Nanobody edits against a Saccharibacter floricola immunity protein

The target was an immunity protein from a contact-dependent growth inhibition system of Saccharibacter floricola, possibly just one domain of it. The site was a mostly helical surface, bordered by loops, with a mix of hydrophobic, polar and charged side chains. All structures and binding effects here were a model's plausible guesses, and none was measured.

Target sequence: MSKKFEEMKEFLDVYFCMDYDLFGENVDEIVKCYVYDAEENDIFRLSNELHTYLNDNSDDKNDILFNSIFDIHYCYKNYYINSGEFLRNVLGKLIFYRDQRLQEEVDAKKT

Starting nanobody: EVQLVESGGGVVQPGGSLRLSCVASRISSLLIVMAWYRQTPGNQRDWLATIFADGDTLYADSVKGRFTVSRDNAKNTVYLQMNSLRPEDTALYYCRDFYYGYWGQGTLVTVSS

A model of the two together, with the target as the first chain:
Amino acid sequence: MSKKFEEMKEFLDVYFCMDYDLFGENVDEIVKCYVYDAEENDIFRLSNELHTYLNDNSDDKNDILFNSIFDIHYCYKNYYINSGEFLRNVLGKLIFYRDQRLQEEVDAKKT
Amino acid sequence: EVQLVESGGGVVQPGGSLRLSCVASRISSLLIVMAWYRQTPGNQRDWLATIFADGDTLYADSVKGRFTVSRDNAKNTVYLQMNSLRPEDTALYYCRDFYYGYWGQGTLVTVSS
Repeated sequence: MSKKFEEMKEFLDVYFCMDYDLFGENVDEIVKCYVYDAEENDIFRLSNELHTYLNDNSDDKNDILFNSIFDIHYCYKNYYINSGEFLRNVLGKLIFYRDQRLQEEVDAKKT
Repeated sequence: EVQLVESGGGVVQPGGSLRLSCVASRISSLLIVMAWYRQTPGNQRDWLATIFADGDTLYADSVKGRFTVSRDNAKNTVYLQMNSLRPEDTALYYCRDFYYGYWGQGTLVTVSS
């Protein structure tokens, strides 16, 4: 079976499942919840997969391809024009909150 | 690969306003996440404000209600509107591209009578 985008598949299946509201009400809260629970290497691999996926695929075909690869229950079309906009928002939150967490860890070590 | 150019810094009186601009050489920098930071001599860069792909914004407590981040995708530009400026806002202001990891050169803001 295809092993492509396994970090994205696992992430979306867990955090954007039918019970996604257990993690937050919106992409911001859900991704923040993930980042503060995840290991650094998992965040890094997920970020790299998202970067690769978005660079390889144009926004004008993303919904057909996206739904052919991923089984997502969150209805992103209620808030985003397409899956590309949704994923760009996910990636932005991911890298911002990762950076915030790393800075907090650095600051804690200096004390 | 990506260049960020800040402008709009200068000398203003306390209580004054300035608008900073950050022009990105690629729109993809704006489509993910952009932020503003500032730095005073001898200190690390402080995060001020972030704007995300969907237009959502976050602010540091020190600038909430005084600073507003915005963007114009047609001009590949992110803005920082700074109002009610105080002497402690004197700093070198940077924009940052989180997606590619680039920083601009900085633009100096001096708040002094």

Numbering runs sequentially along each chain and follows no antibody scheme. Every edit was in the nanobody, and each mutant was compared with the parent, meaning the best design up to that point.

1. The first mutant was T57I, in CDR2, where Thr57 had no consistent contact with the target. It was predicted to be a much weaker binder than the parent, and no reliable complex emerged. The contacts did not explain this, though the threonine may have supported the shape of the loop.

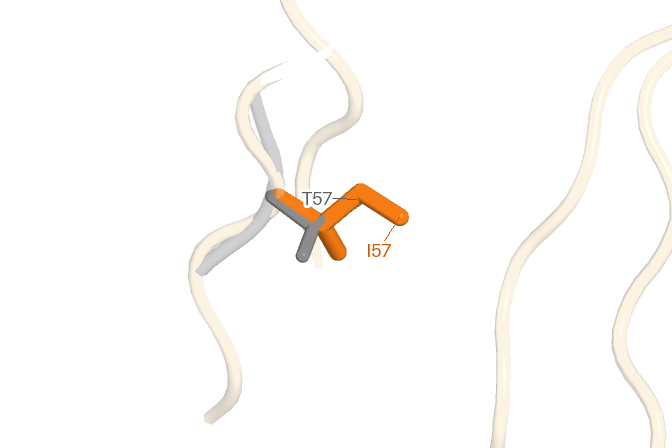
T57I overlaid on the parent's pose, with no target residue near enough to draw; in the close-ups, old side chains are gray, new ones orange and target residues blue. Each close-up shows one of several predicted models, with close polar atoms joined by dashes; the text follows the consensus of the predictions, so the two can differ.

2. In L31V+T50F, Leu31 of CDR1 had only grazed target Arg88, while Thr50 of CDR2 had rested against target Phe96. The calculations indicated that the pair strongly disfavored complex formation, leaving no credible pose. A phenyl ring may have been too bulky beside Phe96, but the valine could also have been responsible.

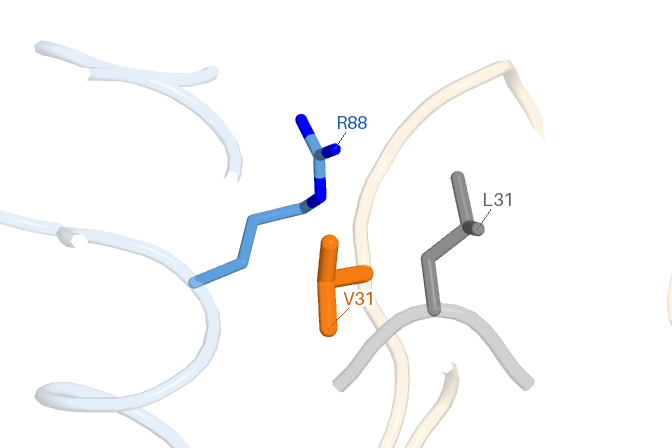
L31V overlaid on the parent's pose, with target Arg88.

3. L58K+Y99L changed Leu58 in CDR2, which lay against target Phe96, and Tyr99 in CDR3, which hydrogen-bonded to target His51 and touched both it and Leu91. Compared with the parent, this mutant showed a predicted gain in affinity, and it became the new parent. Lys58 kept the Phe96 contact while adding a salt bridge to target Asp28 and a hydrogen bond to target Tyr97, at the price of sitting near the like charge of target Lys93. Leu99 still touched His51, and binder Tyr100 now did too. Lysine plausibly suited the spot because its hydrocarbon stem could cover a ring while its amine reached polar partners, although neither edit was tested alone.

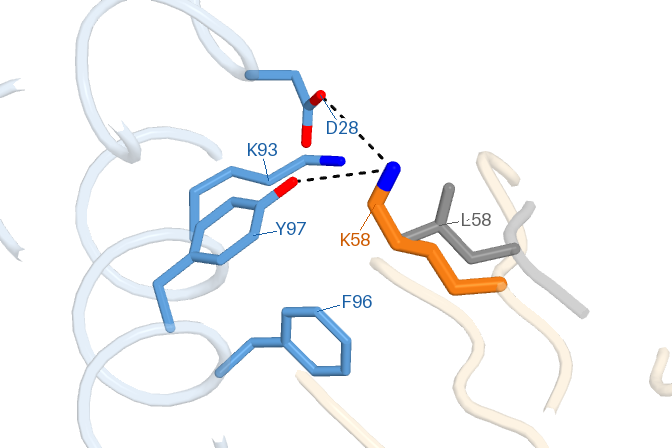
L58K with target Asp28, Lys93, Phe96 and Tyr97.

4. K58P+F98Y replaced that lysine, with its links to target Asp28, Phe96 and Tyr97, and CDR3 Phe98, which sat against target Ile95, Phe96 and Asp99. Together the edits sharply lowered predicted affinity. Pro58 retained only the Phe96 contact, and Tyr98 touched Ile95 and Phe96 but no longer Asp99. Losing the lysine's polar bonds was a likely cost, and proline may also have strained the backbone.

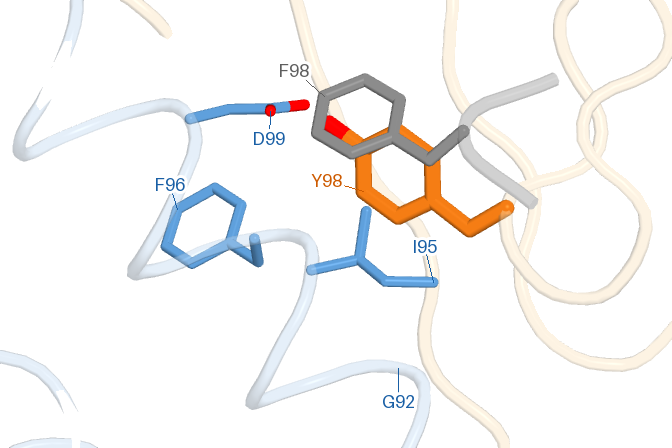
F98Y with target Gly92, Ile95, Phe96 and Asp99.

5. K58N+L99D exchanged the same Lys58 along with Leu99, which leaned on target His51. This mutant was modelled as a far weaker binder than the parent and had no dependable pose. Asparagine was too short and neutral to reproduce the salt bridge, and a carboxylate may have been unwelcome where leucine had been. Either could have caused the drop.

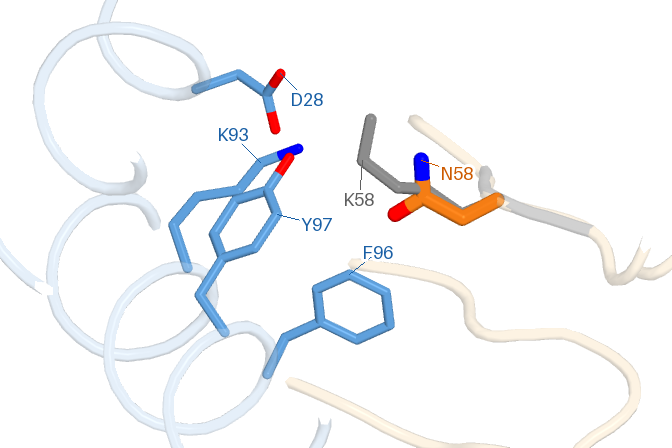
K58N overlaid on the parent's pose, with target Asp28, Lys93, Phe96 and Tyr97.

6. F52Y+Y100F added one hydroxyl and removed another. Phe52 in CDR2 had lain across target Gly92, Lys93 and Phe96, and Tyr100 in CDR3 had both touched and hydrogen-bonded to target His51. By calculation, the combination heavily disfavored complex formation, and no convincing arrangement was found. The new hydroxyl may have lacked room, or the lost one may have been needed for hydrogen bonding.

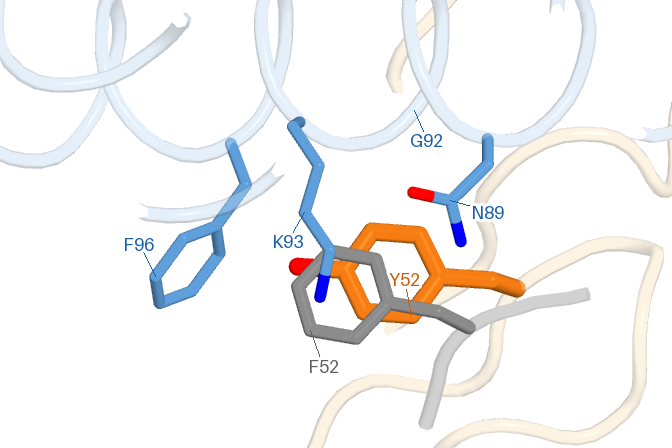
F52Y with target Asn89, Gly92, Lys93 and Phe96.

7. K58S+Y100F altered Lys58, the partner of target Asp28, Phe96 and Tyr97, and Tyr100, the partner of target His51. Relative to the parent, it showed a large loss of predicted affinity, without a trustworthy pose. Serine could not match the reach or charge of lysine, and phenylalanine had no hydroxyl to offer, so polar anchors at both ends of the site were probably lost.

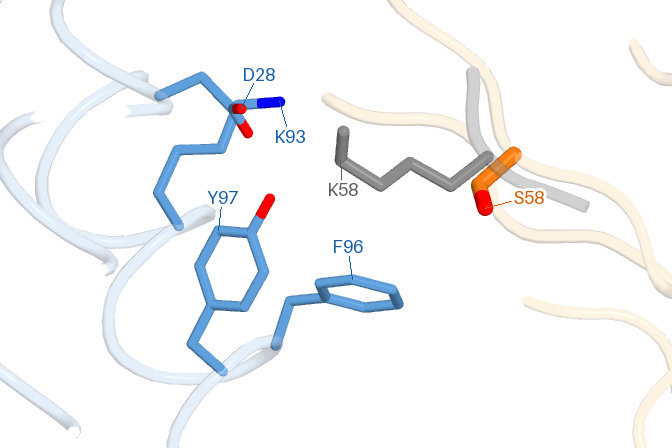
K58S with target Asp28, Lys93, Phe96 and Tyr97.

8. In D54T+L99K, Asp54 of CDR2 had touched target Asn89 and made a backbone hydrogen bond with it, while Leu99 had contacted target His51. These edits cut predicted affinity steeply, and the model could not place the nanobody with any certainty. A branched threonine may have disturbed the CDR2 turn. Alternatively, lysine at 99, like aspartate earlier, may have put a charge too close to hydrophobic target Leu91 and Ile95.

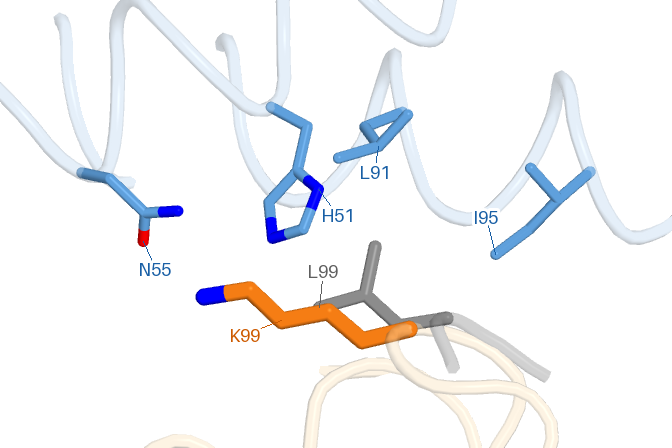
L99K overlaid on the parent's pose, with target His51, Asn55, Leu91 and Ile95.

9. I32A+R96I changed Ile32 in CDR1, which pressed on target Arg88 and Leu91, and Arg96 at the base of CDR3, which formed a salt bridge with target Asp99. The mutant was predicted to be a weaker binder than the parent. Ala32 merely brushed Arg88 and Gly92, Ile96 made no lasting contact, and binder Phe98 came away from target Phe96. New contacts from binder Leu30 to target Leu54 and binder Leu99 to target Ile95 apparently did not make up the difference.

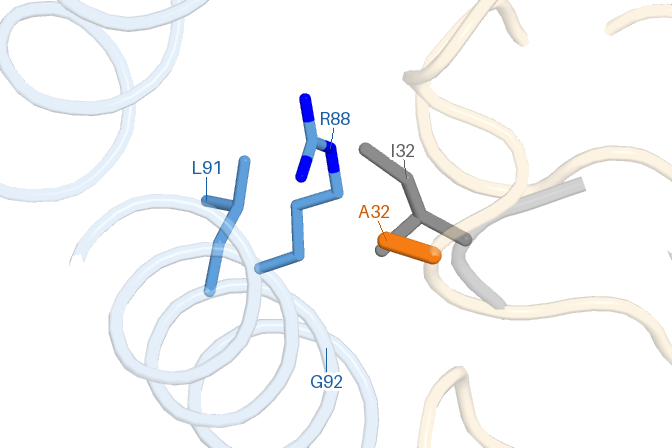
I32A with target Arg88, Leu91 and Gly92.

10. I32T+F98W again replaced Ile32, beside target Arg88 and Leu91, this time with Phe98, beside target Ile95, Phe96 and Asp99. The calculations indicated that this strongly disfavored complex formation. Thr32 kept only Arg88, and Trp98 kept Ile95 and Phe96. Binder Asp54 gained a hydrogen bond to target Tyr80, but binder Thr50 lost Phe96, Arg96 lost its salt bridge and Leu99 lost His51. Such scattered losses suggested a shifted interface, perhaps from the larger ring or the smaller, more polar residue at 32.

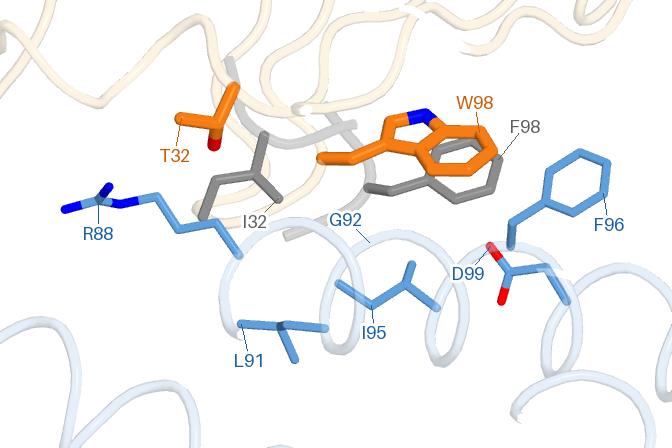
I32T+F98W with target Arg88, Leu91, Gly92, Ile95, Phe96 and Asp99.

11. L30I+T50I involved Leu30 in CDR1, which had no regular target contact, and Thr50, which sat against target Phe96. Compared with the parent, it showed a gain in computed affinity and was carried forward. Ile30 still made no consistent contact, while Ile50 stayed on Phe96, probably giving the ring a more hydrophobic partner with the same branching as threonine. Binder Ala53 now touched target Asn89, and binder Asp54 hydrogen-bonded to target Tyr80 and Asn89. The gain came even though binder Arg96 lost its salt bridge and binder Leu99 stopped packing against target His51.

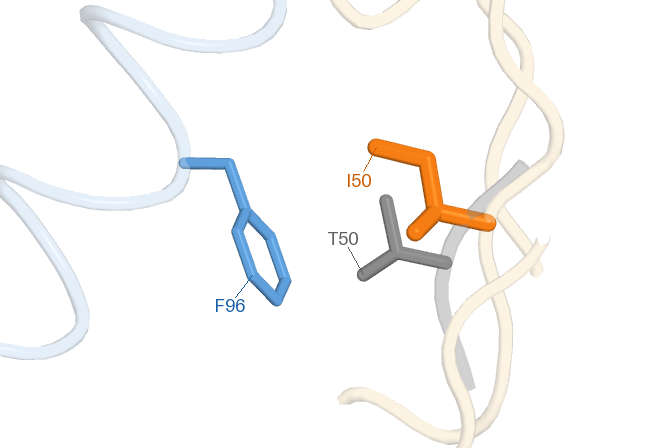
T50I with target Phe96.

12. F52Y was tried alone, on the ring that covered target Gly92, Lys93 and Phe96. It greatly lowered predicted affinity and left no reliable pose. The added hydroxyl was therefore enough to do the damage in this parent. Glycine leaves a flat patch on a helix where a ring can lie close, and such a snug fit probably offered neither space nor a partner for a polar tip.

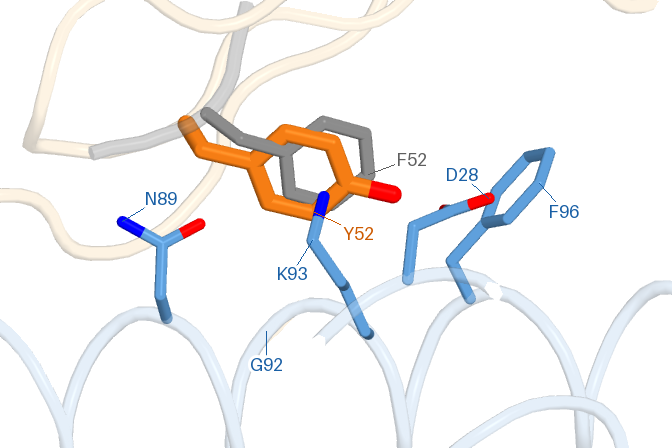
F52Y with target Asp28, Asn89, Gly92, Lys93 and Phe96.

13. A53T changed CDR2 Ala53, which touched target Asn89 and made a backbone hydrogen bond with it. The mutant was predicted to be a stronger binder and became the parent. Thr53 hydrogen-bonded to the backbone of target Glu85 and lay against Arg88, while binder Leu31 gained a backbone hydrogen bond to Arg88. Here a hydroxyl had a partner within reach, and it probably helped seat both CDR1 and CDR2 on the helix.

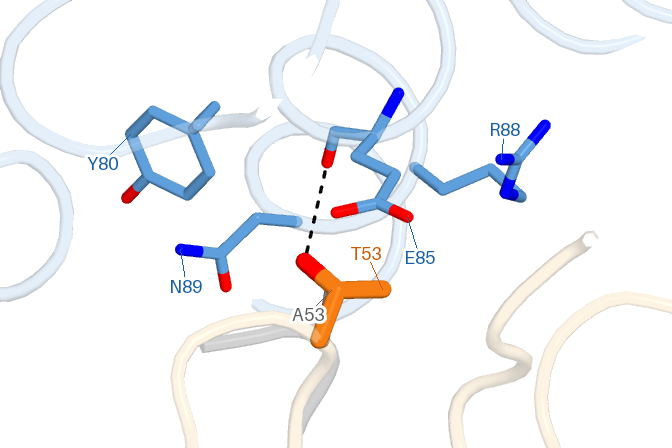
A53T with target Tyr80, Glu85, Arg88 and Asn89.

14. I50T put the original threonine back in place of Ile50, which contacted target Phe96. The calculations indicated that this single edit strongly disfavored complex formation. Thr50 hardly reached Phe96, binder Leu31 lost its hydrogen bond to target Arg88, and binder Tyr100 no longer rested on target His51. The extra hydrophobic bulk of isoleucine seemed to steady the wider interface, which also suggested that T50I had contributed to the gain in mutant 11.

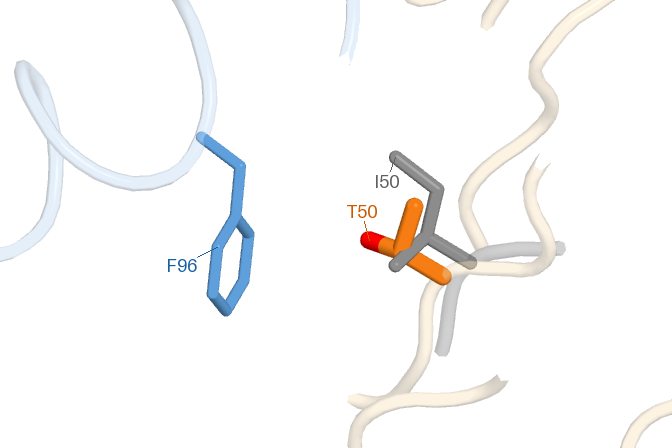
I50T with target Phe96.

15. I50T+G101D paired the same change beside target Phe96 with one at CDR3 Gly101, which had no stable target contact. Against the parent, it showed a loss of predicted affinity, milder than with I50T alone. Thr50 touched Phe96, and Asp101 found no steady partner. Binder Val33 met target Gly92, and binder Arg96 and Phe98 re-engaged target Asp99, but binder Leu31 and Thr53 lost their links to target Glu85, and Leu31 its bond to Arg88. Any cushioning by Asp101 was presumably indirect.

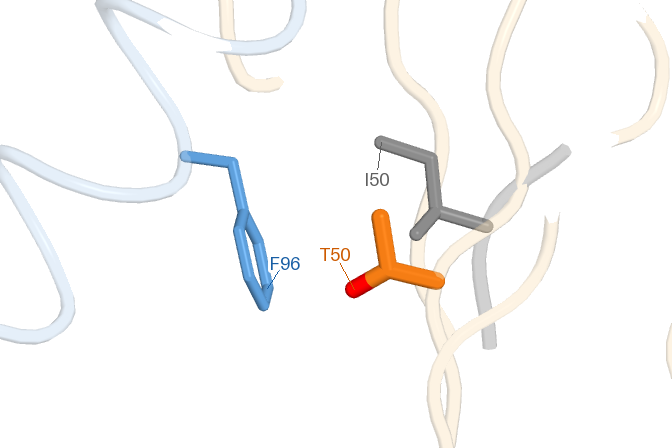
I50T with target Phe96.

16. I50T+F98M changed Ile50, on target Phe96, and Phe98, which now lay on target Gly92, Ile95 and Phe96. The pair left predicted affinity about the same, so the parent stayed. Thr50 touched Phe96, while Met98 only skimmed Ile95 and Asp99. Binder Ile32 settled on target Arg88 and binder Val33 on Gly92 and Ile95, although Leu31 and Thr53 lost the same contacts as in the previous mutant. Flexible methionine may have let CDR1 move in and compensate, so the value of Ile50 evidently depended on its neighbors.

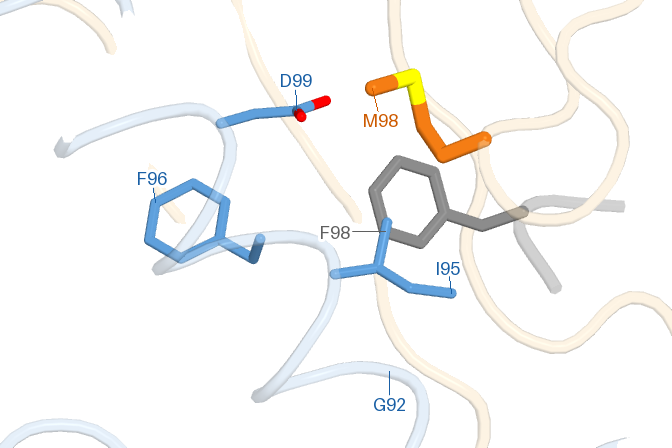
F98M with target Gly92, Ile95, Phe96 and Asp99.

The best design overall was mutant 13, carrying L30I+T50I+A53T+L58K+Y99L. It was predicted to bind far better than the starting nanobody, with a confidently modelled interface.

Final nanobody: EVQLVESGGGVVQPGGSLRLSCVASRISSILIVMAWYRQTPGNQRDWLAIIFTDGDTKYADSVKGRFTVSRDNAKNTVYLQMNSLRPEDTALYYCRDFLYGYWGQGTLVTVSS

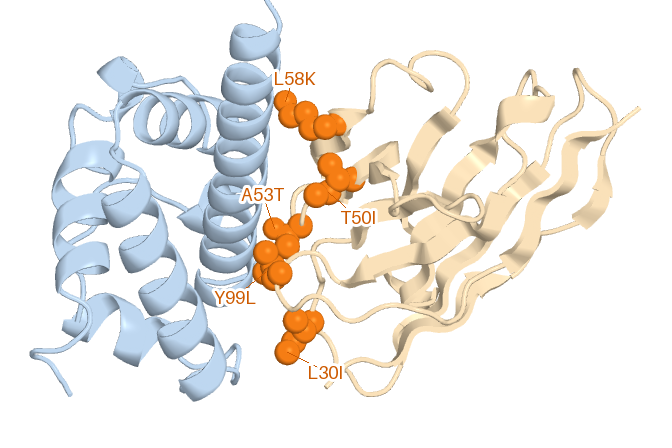
The final complex, with the target pale blue, the nanobody pale orange and side chains that differ from the start as orange spheres.

For this target, the predictions favored a hydrophobic center over Gly92, Ile95 and Phe96, supplied by binder Trp47, Ile50, Phe52 and Phe98. Position 52 did best as an unsubstituted phenyl ring, and position 50 as isoleucine, at least alongside Phe98. Around that center, they favored polar groups with partners in reach: binder Lys58 for target Asp28 and Tyr97, Asp56 for target Lys93, Thr53 for the target Glu85 backbone, Asp54 for target Tyr80 and Asn89, and Tyr100 for target His51 and Asn55. Binder Ile30, Leu31 and Leu99 added nonpolar cover along target Glu85, Arg88 and Leu91, whereas the salt bridge to target Asp99 appeared dispensable.

The clearest edits to avoid were F52Y, T57I, and I50T on its own. On the weaker evidence of paired edits, the predictions also discouraged shortening Lys58 or Ile32, placing a charge at 99, removing the Tyr100 hydroxyl, and putting a ring at 50 or a larger one at 98.